# Binder Variants Against an Smr Domain Protein

The target is an Smr domain protein from Bacillota, possibly one domain of a longer chain. Its binding site spans strands, neighboring loops and part of a helix.

Target sequence: MNRKGGMTMIRYVTAQQVEIDIHEMKREQAKKYLERFLSSANGNVREVTVIHGFSGGTVLRDMVQKGLKHHRIKAKLRSFNPGITILELN

Starting minibinder, 93 residues: QELFARLTFVVNEDEDLFDVLDKQIKKSEGNRRFQYELLFILYSGLEGDLDEGEKLGNKLADKYYSGKRAKRTKKIIKEIFDSAIELHREQNQ

Computed backbone of the complex, before any changes:
Amino acid sequence: MNRKGGMTMIRYVTAQQVEIDIHEMKREQAKKYLERFLSSANGNVREVTVIHGFSGGTVLRDMVQKGLKHHRIKAKLRSFNPGITILELN
Amino acid sequence: QELFARLTFVVNEDEDLFDVLDKQIKKSEGNRRFQYELLFILYSGLEGDLDEGEKLGNKLADKYYSGKRAKRTKKIIKEIFDSAIELHREQNQ
């Protein structure tokens, strides 16, 4: 884990709420990262806020909203913040 | 506060975002309907002109509210659209 001068991609807001920032990652790297996280995530994690951005290409947003599949994902939620998607987990 | 981070909605992979929002608008009333209409305006602005979206949001607030409530609502709208504009600018730079 790198806390100084580097990117922190993941932050545990609480034991149940995680934020994952993928906005500077390439699509396939981000997808694999999210899949690995979801597969290993503690069963107590109920909510993952994915920070992907929303500009021009929409590649990351579309991957998260339409391309990402995993059995832990119960629903994908949108909000008044278009740069994020909220993953509700089982 | 009731307009901000508290409203979420699902769009399934086989659904169109604006069709979902339109359905929610049609079956909603009052504050909830205002929120869905504002979401429609926001996401429409992201595909086009966010400044025009904010103006439309302000007109929508005047349609639903008056006096202090309308003024407070427009402040929230400004915060929503300023955040969207800033995020869009950072992604393009």
């Amino acid at each position: 884990m790198n806390r100084k001068g580097g990117m922190t991609m993941i932050r545990y807001v609480t034991a149940q709420q995680v934020e994952i920032d993928i906005h500077e990652m390439k699509r396939e790297q981000a997808k694999k990262y999210l899949e690995r996280f979801l597969s290993s995530a503690n069963g107590n994690v109920r909510e993952v806020t994915v920070i992907h951005g929303f500009s021009g290409g929409t590649v990351l947003r579309d991957m998260v909203q339409k391309g990402l599949k995993h059995h832990r994902i119960k629903a994908k939620l949108r909000s008044f913040n278009p740069g994020i998607t909220i993953l509700e987990l089982n | 506060q009731e307009l901000f981070a508290r409203l979420t909605f699902v769009v399934n992979e086989d659904e169109d975002l604006f069709d979902v929002l339109d359905k929610q608008i049609k079956k909603s009333e009052g504050n909830r309907r205002f929120q869905y209409e504002l979401l429609f305006i926001l996401y429409s602005g992201l595909e086009g002109d966010l400044d025009e979206g904010e103006k439309l949001g302000n007109k929508l607030a005047d349609k639903y509210y008056s006096g202090k409530r309308a003024k407070r609502t427009k402040k929230i709208i400004k915060e929503i659209f300023d955040s969207a504009i800033e995020l869009h600018r950072e992604q393009n730079q």

All structures and binding effects described here are computed predictions, not measurements. Each variant is built on and compared with the running best, initially the starting design. Substitutions always belong to the binder.

## Variant 1

Problem: How does binding shift, if at all, with leucine 87 to aspartate?

Solution: Predicted binding shifts downward. In helix 4, Asp87 keeps leucine's contact with target Phe54 and adds a backbone hydrogen bond to target Ser55. A charge beside an aromatic ring probably costs more than that bond returns, and Leu87 stays.

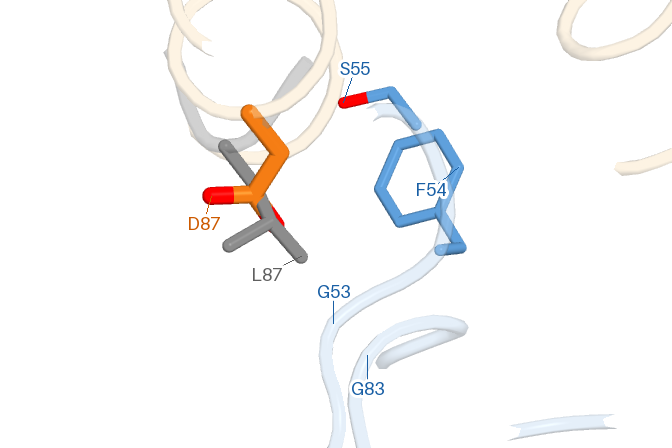
Leucine 87 to aspartate near target Phe54 and Ser55, with the old side chain gray, the new one orange and target residues blue. Only one of the repeated predictions is pictured each time, with dashes for its possible hydrogen bonds; the text counts only contacts that most of the models share.

## Variant 2

Problem: Does glutamate 13 to glutamine give the target a stronger partner than the running best?

Solution: No, a weaker one is predicted. Binder loop residue Glu13 forms salt bridges with target Lys69 and Lys76. Neutral glutamine loses them, and its hydrogen bond to the backbone of target Leu68 apparently cannot compensate.

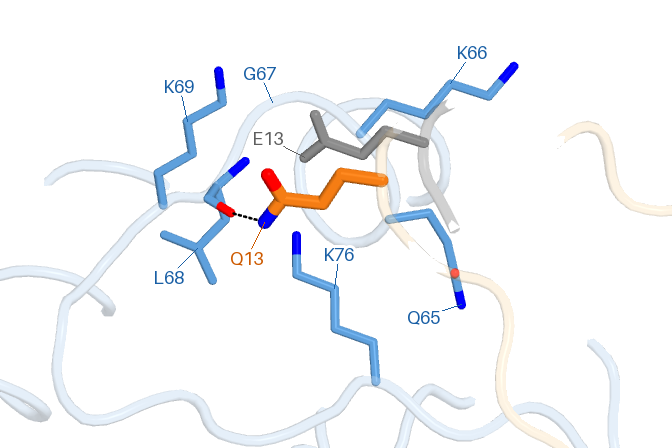
Glutamate 13 to glutamine near target Leu68, Lys69 and Lys76.

## Variant 3

Problem: Is binding better after leucine 7 to phenylalanine, or not?

Solution: Better, the prediction says, and Phe7 is carried forward. Either side chain in this binder loop rests against target Phe80, but a ring may fit it more fully. Binder Val11 also gains a backbone hydrogen bond with target Lys76.

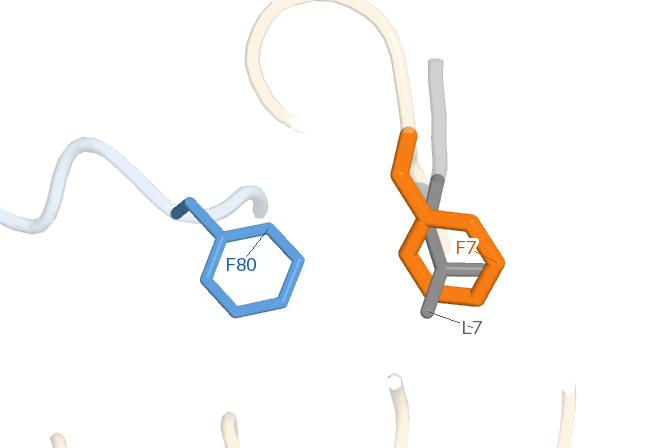
Leucine 7 to phenylalanine beside target Phe80.

## Variant 4

Problem: Is arginine 6 to phenylalanine worth making?

Solution: Probably not; binding is predicted to fall sharply. Neither residue at this loop position holds a lasting contact with the target, so the contacts do not explain the loss.

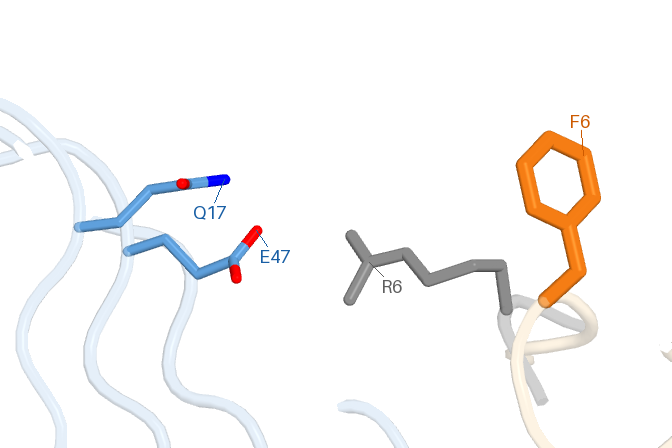
Arginine 6 to phenylalanine, with target Gln17 and Glu47.

## Variant 5

Problem: Which way, if any, does phenylalanine 7 to tyrosine shift binding?

Solution: Modelled binding shifts far downward. Binder Tyr7 still lies against target Phe80, so its added hydroxyl may be poorly accommodated in these nonpolar surroundings. Phe7 stays.

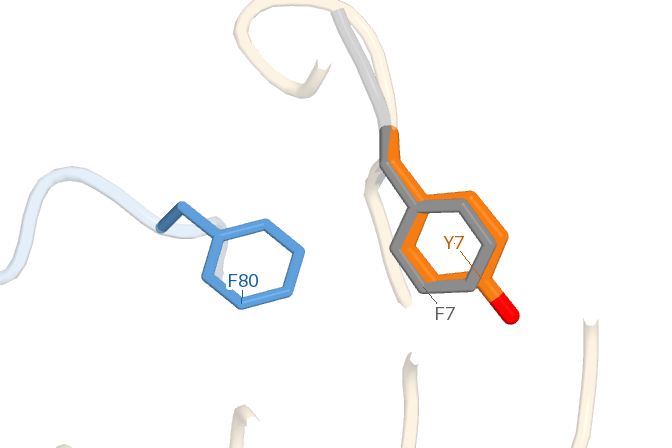
Phenylalanine 7 to tyrosine beside target Phe80.

## Variant 6

Problem: Do arginine 6 to tyrosine and glutamine 35 to leucine make a stronger partner?

Solution: No, a weaker one is expected. Binder position 6 still lacks a stable contact, while position 35, in helix 2, still meets target Phe80. Binder His88 gains contact with target Phe54, and binder Gln91 with target Gly53 and Ser55, leaving the decline unexplained. Losing Arg6 is a plausible cause, but it is not isolated here.

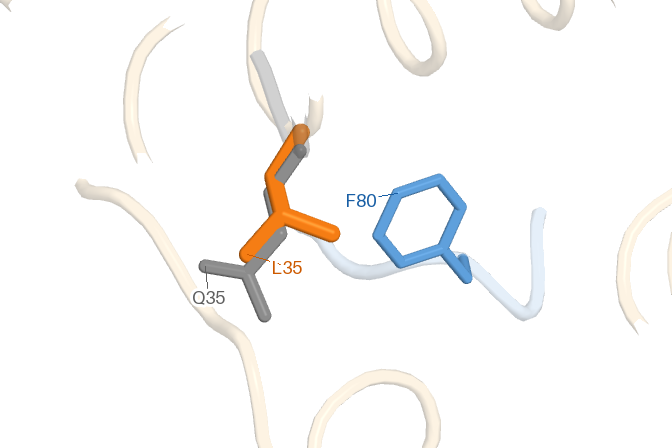
Glutamine 35 to leucine beside target Phe80.

## Variant 7

Problem: Is binding better after phenylalanine 7 to glutamine plus phenylalanine 9 to glutamine?

Solution: No, it is predicted to be far worse, and the binder cannot be placed reliably. In the running best, Phe7 meets target Phe80, while Phe9 lies against target Arg78 and pairs with its backbone. Polar replacements probably undermine this packing, though their separate shares are unknown.

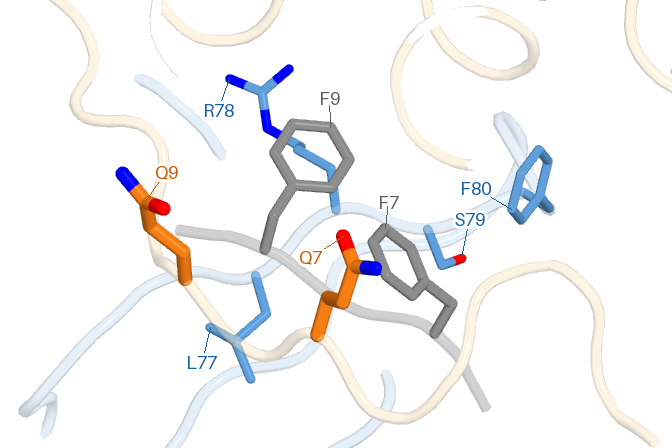
Phenylalanines 7 and 9 to glutamine, overlaid on the earlier pose near target Arg78 and Phe80.

## Variant 8

Problem: Is it worth combining phenylalanine 4 to glutamate with leucine 42 to glycine?

Solution: Not for binding; little change is expected, and neither is kept. Binder Phe4, in the loop, and Leu42, in helix 2, touch target Phe80, whereas their replacements do not. Binder Leu3 now reaches that ring, perhaps offsetting the loss.

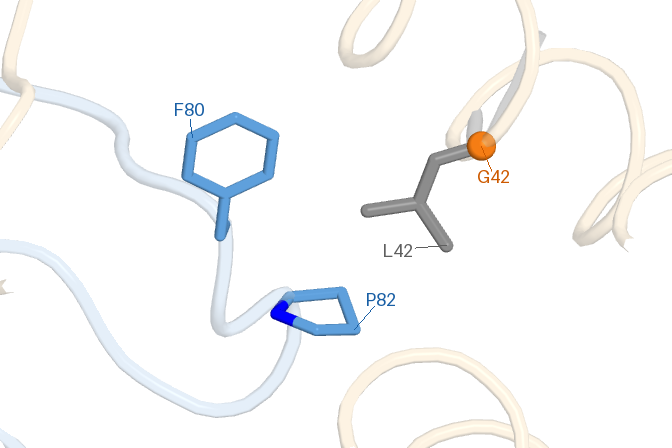
Leucine 42 to glycine near target Phe80 and Pro82.

## Variant 9

Problem: How does binding respond to glutamate 13 to glutamine together with leucine 87 to alanine?

Solution: Computed binding drops steeply. Binder Gln13 offers hydrogen bonds to target Lys66 and Lys76 in place of the salt bridges. Binder position 87 trades target Pro82 for Phe54 and a backbone hydrogen bond to Ser55. Variant 2 suggests that the lost charge contributes, and the smaller alanine may add to the cost.

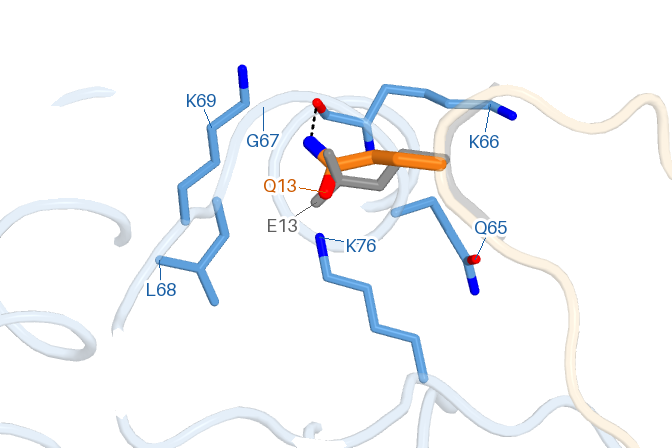
Glutamate 13 to glutamine among target Lys66, Lys69 and Lys76.

## Variant 10

Problem: Does isoleucine 76 to leucine give the target a stronger partner?

Solution: No, a roughly equivalent one is predicted. Neither side chain in helix 4 engages the target consistently, and the binder keeps Ile76.

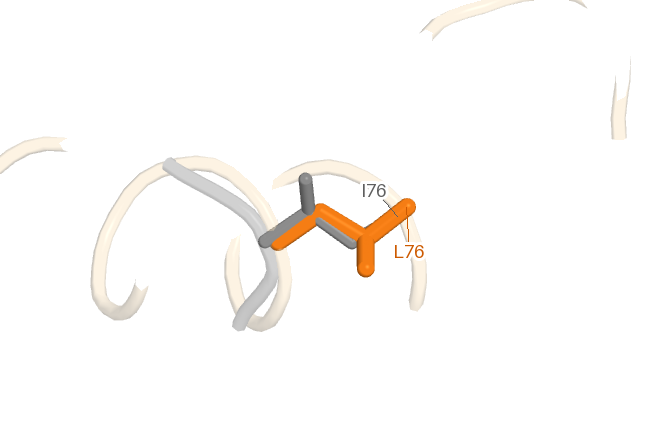
Isoleucine 76 to leucine, with no target residue close enough to draw.

## Variant 11

Problem: Does binding improve after valine 10 to leucine, or not?

Solution: It does not; predicted binding is worse. Both loop residues touch target Leu77, but binder Val11 loses its backbone hydrogen bond with target Lys76. Valine's branching favors an extended backbone, which may matter more than the new contact between binder Leu87 and target Gly83.

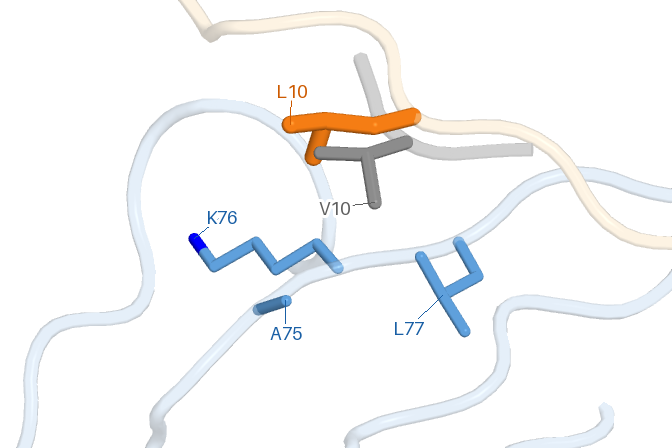
Valine 10 to leucine near target Ala75, Lys76 and Leu77.

## Variant 12

Problem: Is glutamate 13 to aspartate worthwhile?

Solution: Probably, yes. A gain in binding is predicted, and Asp13 joins the running best. It preserves the salt bridges to target Lys69 and Lys76 and adds a backbone hydrogen bond to target Lys66. The shorter acid may draw the loop closer.

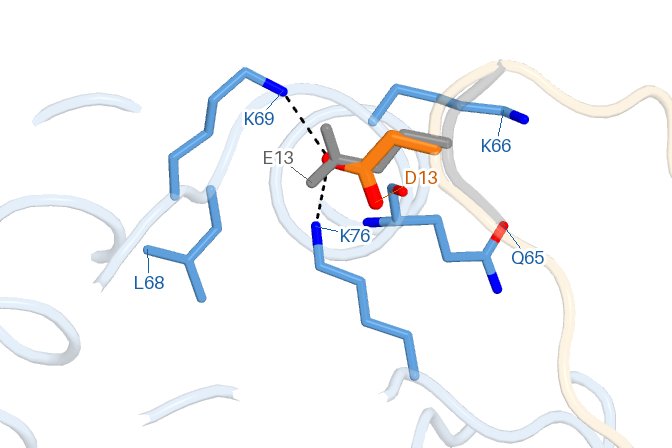
Glutamate 13 to aspartate among target Lys66, Lys69 and Lys76.

## Variant 13

Problem: What shift in binding, if any, follows phenylalanine 9 to glutamate?

Solution: A large downward shift is predicted, with no dependable placement of the binder. An acid might seem to suit target Arg78, but binder Phe9 lies along that residue while their backbones pair. Its broad nonpolar face probably supports this arrangement better than a charge can.

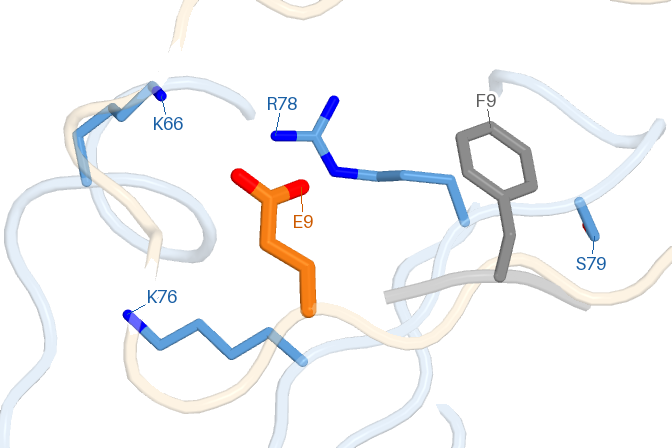
Phenylalanine 9 to glutamate, overlaid on the earlier pose near target Lys76 and Arg78.

## Variant 14

Problem: Does asparagine 12 to aspartate produce a stronger partner than the running best?

Solution: No, a comparable one is expected. Either loop residue only grazes target Lys66, so the new charge apparently finds little use. Binder Asn12 stays.

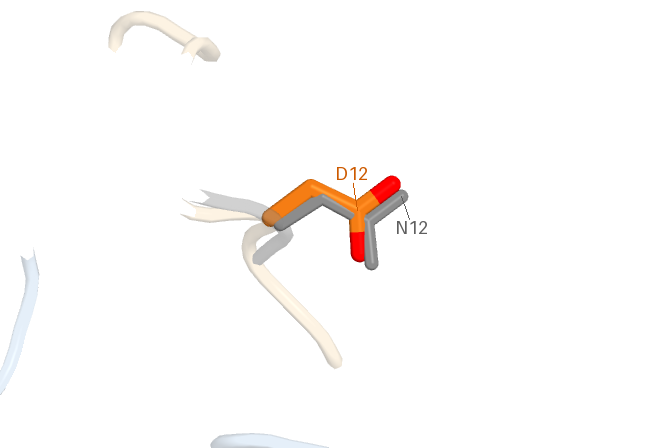
Asparagine 12 to aspartate, with no target residue near enough to show.

## Variant 15

Problem: Is binding better with valine 10 to tyrosine and isoleucine 80 to aspartate?

Solution: No, it is computed to be far worse, and the bound arrangement becomes uncertain. Beforehand, binder Val10 fits against target Ala75 and Leu77, and binder Ile80, in helix 4, meets target Phe80. Crowding by tyrosine, a buried charge, or both could be responsible.

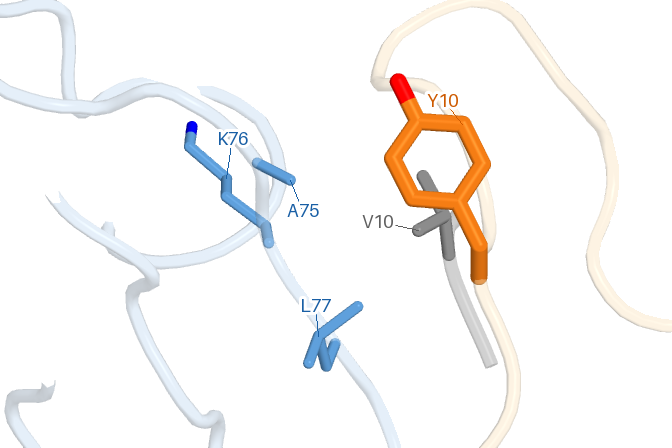
Valine 10 to tyrosine near target Ala75 and Leu77.

## Variant 16

Problem: Is histidine 88 to lysine worth making?

Solution: Not for binding; about the same strength is expected. Neither residue in helix 4 maintains contact with the target, and the running best is unchanged.

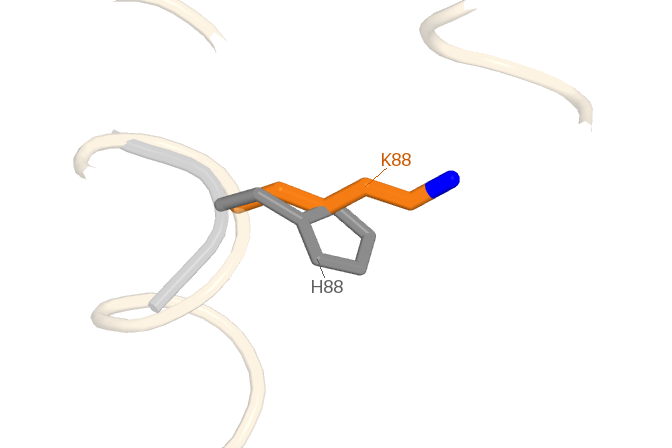
Histidine 88 to lysine, with no target residue within drawing range.

## Variant 17

Problem: How does binding shift, if at all, with phenylalanine 4 to aspartate plus histidine 88 to lysine?

Solution: Predicted binding shifts upward, and both are kept. Binder Asp4 only brushes target Phe80, while binder Leu3 takes up contact with the ring. Binder Lys88 just reaches target Phe54. Since Lys88 alone changes little, the gain probably depends on Asp4, by itself or in combination.

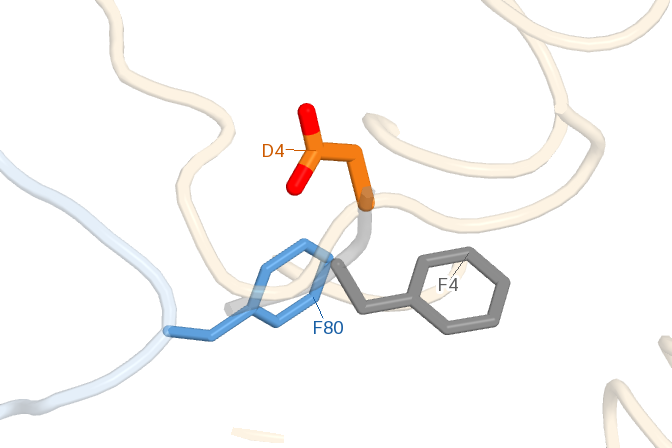
Phenylalanine 4 to aspartate near target Phe80.

## What the target wants from a binder

The overall best is variant 17, predicted to bind far better than the start. It carries phenylalanine 4 to aspartate, leucine 7 to phenylalanine, glutamate 13 to aspartate and histidine 88 to lysine.

Final sequence: QELDARFTFVVNDDEDLFDVLDKQIKKSEGNRRFQYELLFILYSGLEGDLDEGEKLGNKLADKYYSGKRAKRTKKIIKEIFDSAIELKREQNQ

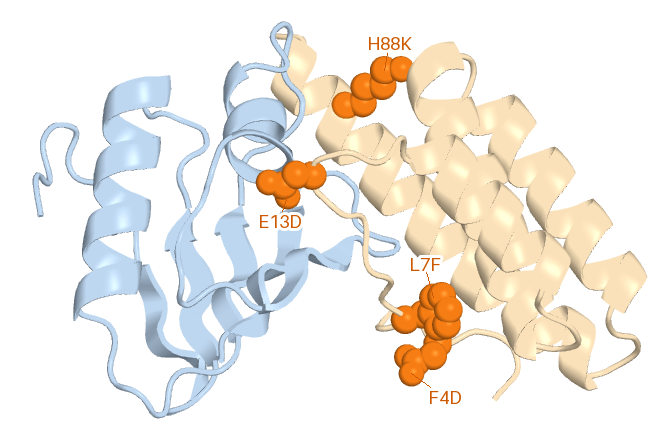
The final complex, with the target pale blue, the binder pale orange and side chains that differ from the start as orange spheres.

The predictions favor a nonpolar cradle for target Phe80, formed by binder Leu3, Phe7, Leu38, Leu39, Leu42 and Ile80. Position 7 does best with phenylalanine, while position 4 accepts an acid in the combinations tried. Nearby, binder Leu46 and Leu87 cover target Phe54 and Pro82, and binder Tyr43 hydrogen-bonds to the backbone of target Ser79.

Along the target strand, they favor backbone pairing through binder Phe9 and Val11, with compact Val10 between them. Target Lys69 and Lys76 call for an acid at binder position 13, preferably aspartate.

The predictions argue against polar groups at binder positions 7 and 9, larger side chains at 10, a neutral amide at 13 and an acid at 87. They also disfavor aromatic replacements for binder Arg6, for reasons the contacts do not reveal.